An antibody that covers a protein surface must strip water from its charged and polar groups, repay that cost with new interactions, and fit closely against the nonpolar side chains in between. Here that problem was posed by the strands and loops of an Ig-like C2-type domain from human Fc receptor-like protein 3.

Target sequence: PVLTFRAPRAHTVVGDLLELHCESLRGSPPILYRFYHEDVTLGNSSAPSGGGASFNLSLTAEHSGNYSCDADNGLGAQHSHGVSLRVT

Starting antibody Fv: VH: QVQLVQSGAEVKKPGASVKVSCKASGYTSTQYAIHWVRQAPGQGLEWMGTIHPAFGITNYAQKFQGRVSMTRDTSTSTVYMELSSLRYEDTAVYYCARIREREPGEVTNGRSVAFAYWGQGTLVTVSS VL: QSVLTQPASVSGSPGQSITISCTGTSSDLGYGYGVSWYQQHPGKAPKLMIYEDSKRASGVSSRFSGSKSGNTASLTISGLQAEDEADYYCFSRASADTFVFGGGTKLTVL

Predicted complex (target, then binder):
Amino acid sequence: PVLTFRAPRAHTVVGDLLELHCESLRGSPPILYRFYHEDVTLGNSSAPSGGGASFNLSLTAEHSGNYSCDADNGLGAQHSHGVSLRVT
Amino acid sequence: QVQLVQSGAEVKKPGASVKVSCKASGYTSTQYAIHWVRQAPGQGLEWMGTIHPAFGITNYAQKFQGRVSMTRDTSTSTVYMELSSLRYEDTAVYYCARIREREPGEVTNGRSVAFAYWGQGTLVTVSS
Amino acid sequence: QSVLTQPASVSGSPGQSITISCTGTSSDLGYGYGVSWYQQHPGKAPKLMIYEDSKRASGVSSRFSGSKSGNTASLTISGLQAEDEADYYCFSRASADTFVFGGGTKLTVL
């Protein structure tokens, strides 16, 4: 799976609404997506018809750091590379 | 330099509560979760739970669910672990711990966790 | 809380190699969560020795090595020295939200 940030502007600032989007390039639905900040699970979301899933944040300076996700269609979780976010 | 400094030893009676603090310095304290681990005399290490200061997310080992509460004060870079309804078997050294820093582009196996930083430990003694 | 199984004790003579095992399940070690290993001397906090199965932590002697296959992880100490006498713990994530230590192994250097 691949984690991407979807934001209203290229340089994120406090107060921006950020969408964390995770999408698996392979695997049959239903797909369970889990979102992480560093070592802690933030939440999960299901894609019963396939595609990706999103997790939304209203940003504060405390939300900087490494984000990642998992995708699991029941055959074992596949892990994304970490993606760093810096909030100014 | 990352440091985790814990509050001092405590003596408590059965049925009381104890609240142990862990003050972080040398890094942005809200970026990393703090894990709590205890060790009864002559026994092994036991994971109790975690708190993520930025999100307020807590996860507790099932054994402690209902008796443990982890909180944070981000203005002082301090997290707290409170254990209530104390019993004699709760006598232990209580540690806070934080994960190692991940390198840019590091590939991880299944969101593994490794504690590079530990507090000095807080002895809590439960006695009559 | 789940427990990763370790032998209660192992012993060796100076200069020898010893191996400490850590056996879990398909839900933890066999699932692919990375294992870490900790050394603890009496009265001291644990010290990280190995992370992600086989990577040495900063400042850890190359005499320490780790491996994992299936549900079992191993810590190997070569060139055994007196200061290696300590308790050793393996540790792994047990689910997305939970974690578990092994029961611990006392290493005696004779």

All structures and binding effects described here came from computational prediction, not laboratory measurement. Binder residues are marked HC (heavy chain) or LC (light chain), unmarked residues belong to the target, and numbering is sequential along each chain. Each variant was built on, and compared with, the best design so far, called the baseline.

## Variant 1

Relative to the starting baseline, HC Ile99Tyr + HC Gly110Leu weakened the predicted association. HC Ile99 had rested against Asp39, while HC Gly110 had no stable partner. Larger side chains may have crowded the CDR-H3 loop, but the variant could not be placed reliably enough to tell.

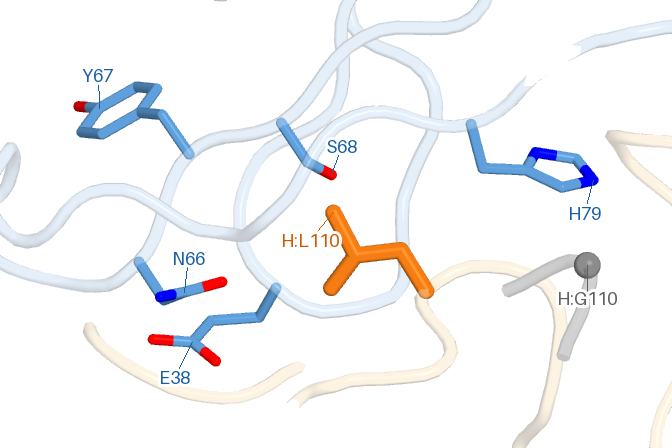
HC Gly110Leu is overlaid on the earlier pose near Glu38, Asn66 and His79, with the old residue gray, the new one orange and the target blue. Here and below, any dashes link polar atoms that lie close in one sampled model; the text follows the consensus of the predictions, so the two can differ.

## Variant 2

Adding HC Ile57Trp + HC Gly110Ser was expected to make binding much weaker. HC Ile57 had lain against Val40 and Leu42, where a bulky indole might not fit. No dependable pose emerged, and losing glycine's backbone freedom could also have mattered.

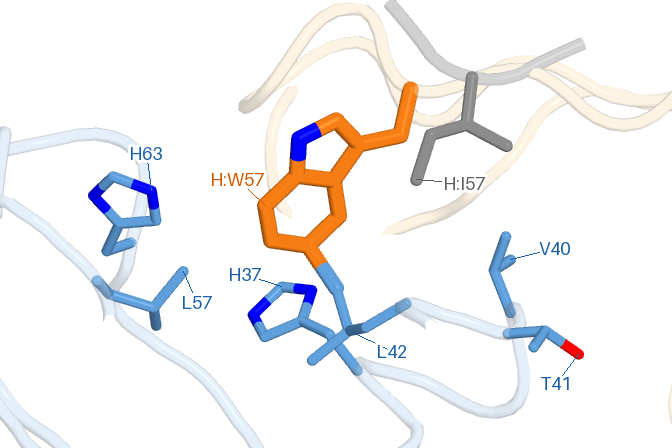
HC Ile57Trp is shown with Val40, Thr41 and Leu42.

## Variant 3

With HC Tyr32His + HC His52Ile, predicted binding went down. HC Tyr32 had contacted Glu38, and HC His52 had hydrogen-bonded to His37 while touching Val40. The new arrangement was uncertain, but an isoleucine side chain cannot supply that hydrogen bond.

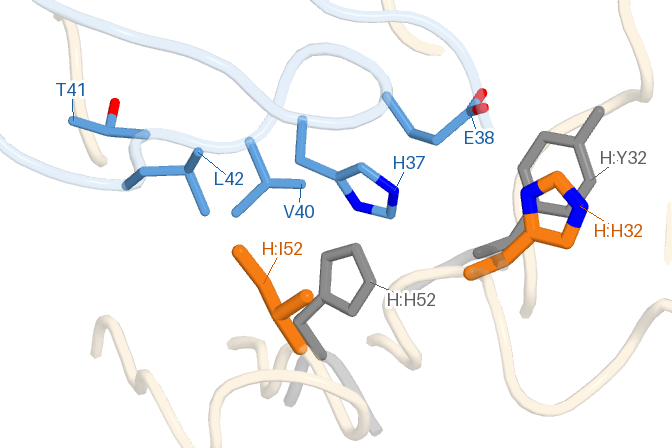
HC Tyr32His + HC His52Ile are shown with His37, Glu38 and Val40.

## Variant 4

The binder bearing HC Gln31Arg + HC Ile99Arg outperformed the baseline in the prediction. HC Arg31 kept the contact with Gly65 and added a salt bridge to Glu38. HC Arg99 replaced simple packing against Asp39 with a salt bridge and hydrogen-bonded to the Glu38 backbone. The unchanged HC Arg102 also engaged both acids, although HC His35 lost its hydrogen bond to Asp39.

Positive partners probably compensated these adjacent carboxylates for lost water better than an amide or hydrocarbon could. Both substitutions entered the baseline.

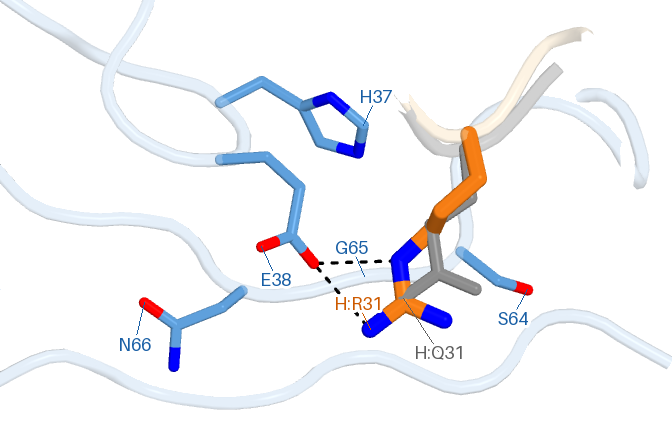
HC Gln31Arg is shown with Glu38 and Gly65.

## Variant 5

In the HC Thr30Ser + HC Phe55Leu + HC Gly110Asp variant, modelled binding was weaker than in the baseline. HC Phe55 had spanned His37, Leu42, Leu57 and His63, whereas leucine retained only His63. HC Ser30 merely grazed its former partner Glu62, and HC Asp110 found no lasting contact. Reduced packing was a plausible cause, though HC Arg99 also switched its salt bridge from Asp39 to Glu38.

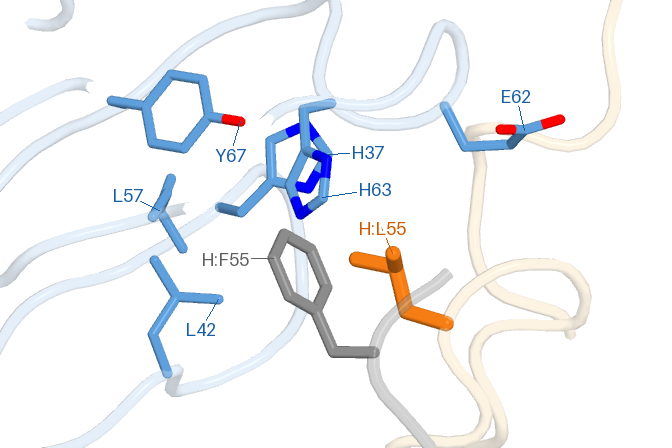
HC Phe55Leu is shown with His37, Leu42, Leu57 and His63.

## Variant 6

Compared with the baseline, HC Arg31Tyr + HC Ile57Gln + HC Arg102Asn greatly weakened the computed association. The arginines had formed salt bridges at Glu38 and Asp39, and HC Ile57 had touched Leu42. Removing positive charge probably hurt, although no trustworthy pose was available to show the new contacts.

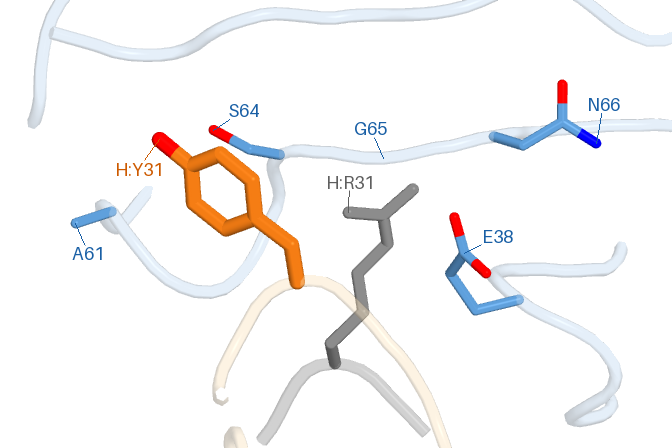
HC Arg31Tyr is shown with Glu38, Gly65 and Asn66.

## Variant 7

Introducing HC Ile57Leu + HC Arg102Lys was predicted to make binding far weaker. HC Leu57 still met Leu42, but HC Lys102 kept neither the salt bridges to Glu38 and Asp39 nor the hydrogen bond to Asn66. This suggested that charge alone was insufficient: arginine's broad guanidinium group can bridge acceptors that lysine's compact amine may not reach.

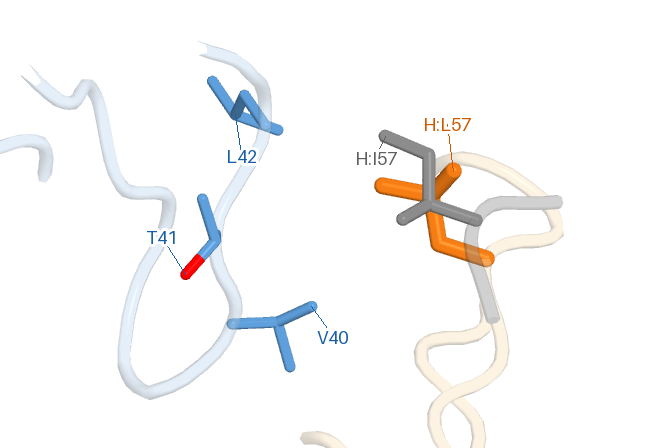
HC Ile57Leu is shown with Val40, Thr41 and Leu42.

## Variant 8

When HC Phe55Ser + LC Tyr31Glu were applied, predicted binding fell sharply. Serine was probably too small to cover the patch around Leu42 and His63, and the tyrosine that had hydrogen-bonded to the Ala77 backbone was gone. The complex was too uncertain to show what replaced either interaction.

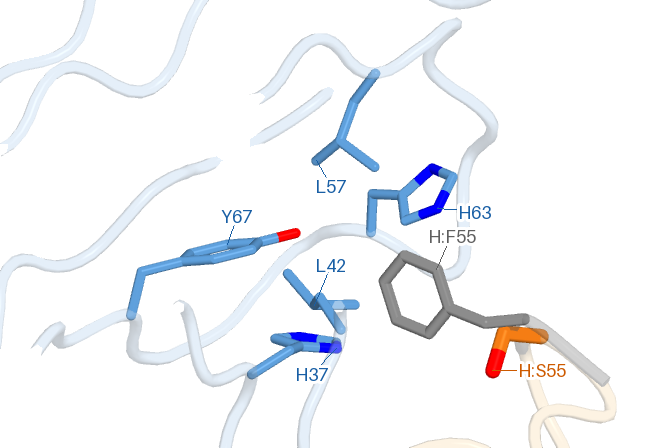
HC Phe55Ser is shown with His37, Leu42, Leu57 and His63.

## Variant 9

The binder carrying HC Phe55Ile + HC Ile57Leu + HC Arg99Gln was predicted to underperform the baseline. HC Ile55 reached Leu42 and His63 but lost His37 and the target's Leu57, while HC Leu57 preserved contact with Leu42. HC Gln99 retained the hydrogen bond to the Glu38 backbone but, being neutral, lost the Asp39 salt bridge. Either the missing ring or the missing charge could have been responsible.

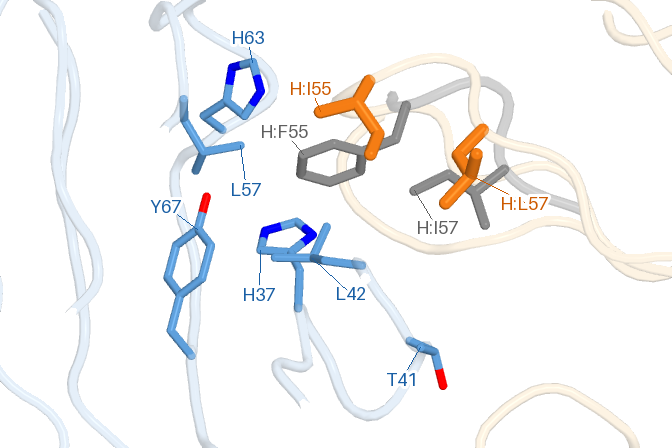
HC Phe55Ile + HC Ile57Leu are shown with His37, Leu42 and His63.

## Variant 10

For HC Arg111Ile + LC Asp97Glu, computed binding was weaker than in the baseline. HC Ile111 still lay against Tyr36 and His79 but gave up arginine's hydrogen bonds to them and its salt bridge to Asp70. LC position 97 only brushed Thr41 before and after, making the heavy-chain losses the likelier explanation.

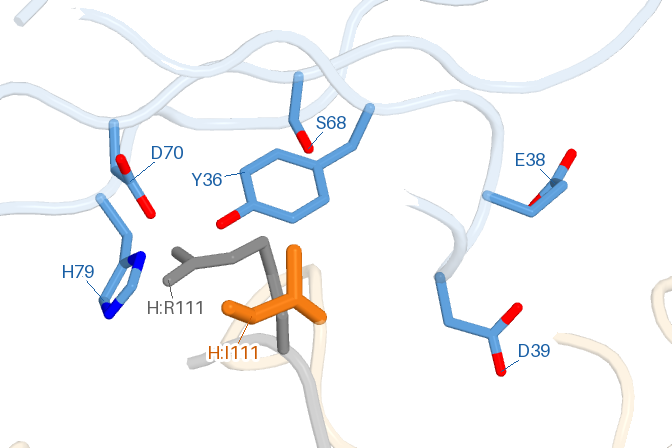
HC Arg111Ile is shown with Tyr36, Asp70 and His79.

## Variant 11

Relative to the baseline, HC Asn59Gln + HC Thr108Arg strengthened the predicted association. HC Arg108 reached His81, where threonine had made no stable contact, while HC position 59 stayed at the fringe of Thr41. LC Tyr31 exchanged its hydrogen bond to Ala77 for bonds to Arg34 and His79, and HC Arg111 lost some contact with Tyr36 and His79.

Arginine's longer reach may have helped, as may the light-chain rearrangement. Both substitutions were carried forward.

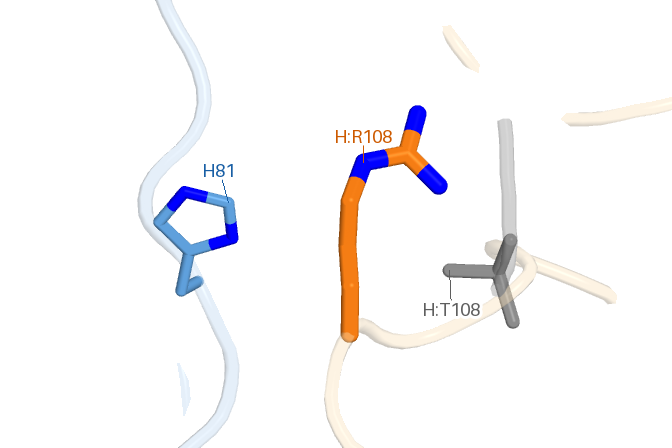
HC Thr108Arg is shown with His81, with the earlier binder overlaid on the new pose.

## Variant 12

Adding HC Arg31Glu + HC Ala54Leu + LC Tyr33Ser was expected to weaken binding greatly. HC Glu31 lost the contacts with Glu38 and Gly65, LC Ser33 no longer touched Asp39, and HC Leu54 remained against Glu62. The binder also shifted, losing the hydrogen bond from HC His52 to His37. Repulsion between the new carboxylate and Glu38 plausibly contributed.

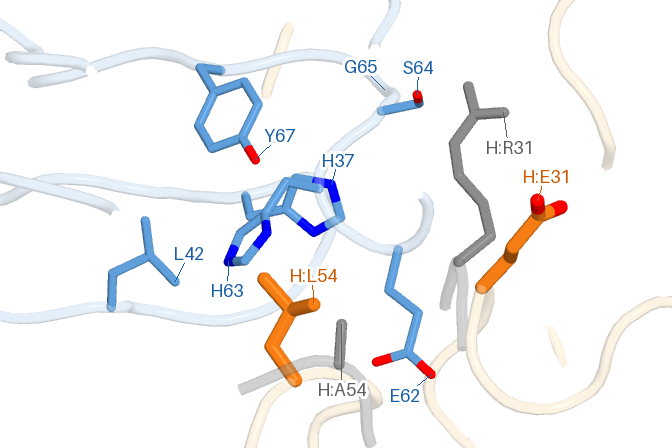
HC Arg31Glu + HC Ala54Leu are shown with Glu62, His63 and Gly65.

## Variant 13

With HC Gln59Asp + HC Arg111Gly + LC Arg93Lys, modelled binding dropped steeply. LC Arg93 had leaned on Tyr36 and hydrogen-bonded to the Asp39 backbone, and lysine did neither. HC Gly111 gave up His79, and HC Asp59 had no stable partner. Lysine again seemed a poor stand-in for arginine, although the accompanying substitutions prevented a firm attribution.

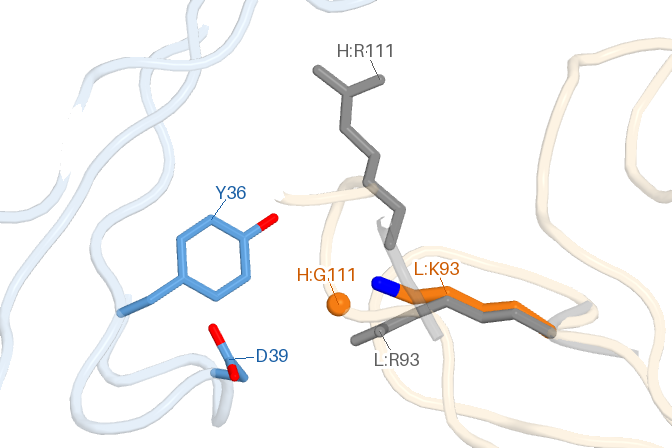
LC Arg93Lys + HC Arg111Gly are shown with Tyr36 and Asp39, with the earlier binder overlaid on the new pose.

## Variant 14

The binder bearing HC Ile57Val + HC Gly105Gln + LC Asp97Asn was predicted to outperform the baseline. Direct contacts did not explain this: HC Val57 loosened its contact with Leu42, HC Gln105 stayed unengaged, and LC Asn97 kept the hydrogen bond to Thr41.

Elsewhere, the HC Val107 backbone replaced HC Arg102 in bonding to Asn66, and HC Arg108 gained hydrogen bonds to His81 and, backbone to backbone, Gly82. CDR-H3 may therefore have settled into a better fit. All three substitutions were retained.

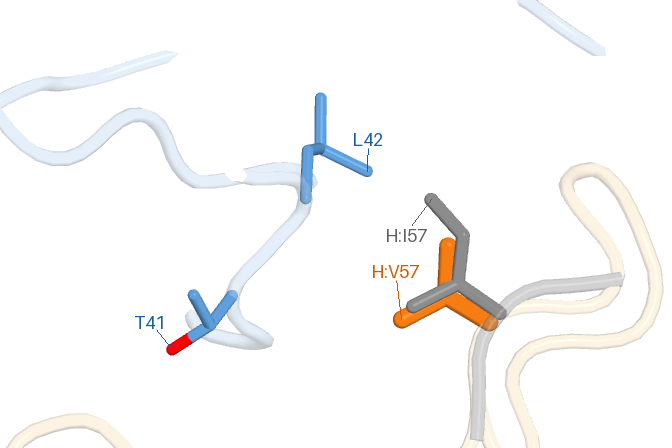
HC Ile57Val is shown with Thr41 and Leu42.

## Variant 15

In the HC Phe55Tyr + HC Arg99Leu + HC Arg108Tyr variant, predicted binding was far weaker than in the baseline. The substitutions removed the side chains that had bonded to Glu38, Asp39 and His81, and added a hydroxyl to a closely surrounded ring. With no reliable pose, any of these remained a possible cause.

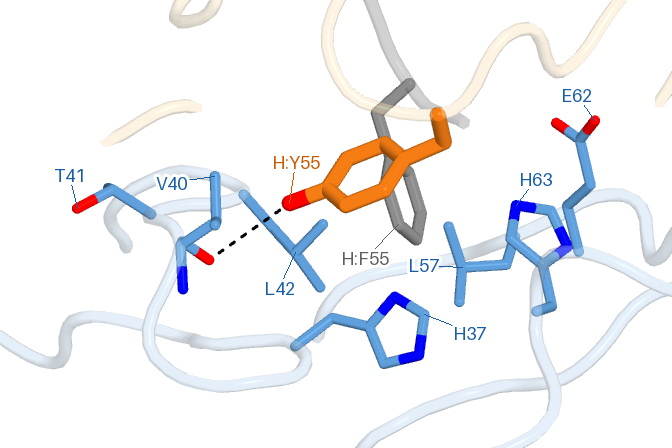
HC Phe55Tyr is shown with His37, Leu42, Leu57 and His63.

## The resulting design

Variant 14 was the best overall and was predicted to bind far better than the start. It carried HC Gln31Arg + HC Ile57Val + HC Asn59Gln + HC Ile99Arg + HC Gly105Gln + HC Thr108Arg + LC Asp97Asn.

Final sequence: VH: QVQLVQSGAEVKKPGASVKVSCKASGYTSTRYAIHWVRQAPGQGLEWMGTIHPAFGVTQYAQKFQGRVSMTRDTSTSTVYMELSSLRYEDTAVYYCARRREREPQEVRNGRSVAFAYWGQGTLVTVSS VL: QSVLTQPASVSGSPGQSITISCTGTSSDLGYGYGVSWYQQHPGKAPKLMIYEDSKRASGVSSRFSGSKSGNTASLTISGLQAEDEADYYCFSRASANTFVFGGGTKLTVL

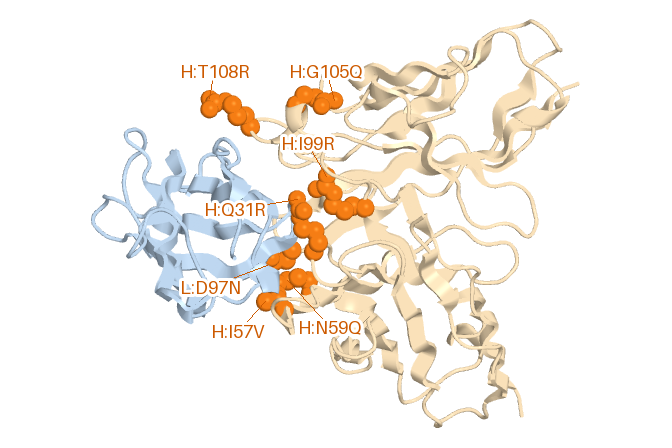
The final complex is shown with the target pale blue, the binder pale orange and the side chains that differ from the start as orange spheres.

Because no substitution was tested alone, the preferences at individual positions remained inferences. Above all, the predictions favored arginines at HC 31, 99 and 102 around Glu38 and Asp39. They also favored phenylalanine at HC 55 against His37, Leu42, Leu57, His63 and Tyr67, with HC His52 hydrogen-bonding to His37. Around this core, the preferred design placed HC Arg108 at His81, HC Arg111 at His79, LC Arg93 at Tyr36 and the Asp39 backbone, and tyrosines at LC 31 and 33 near His79.

The changes to avoid, judging from the disfavored variants, were neutral or acidic replacements for these arginines, lysine at HC 102 or LC 93, and smaller side chains at HC 55. The predictions favored positive charge delivered with arginine's reach and hydrogen-bonding geometry, beside a well-fitted aromatic ring.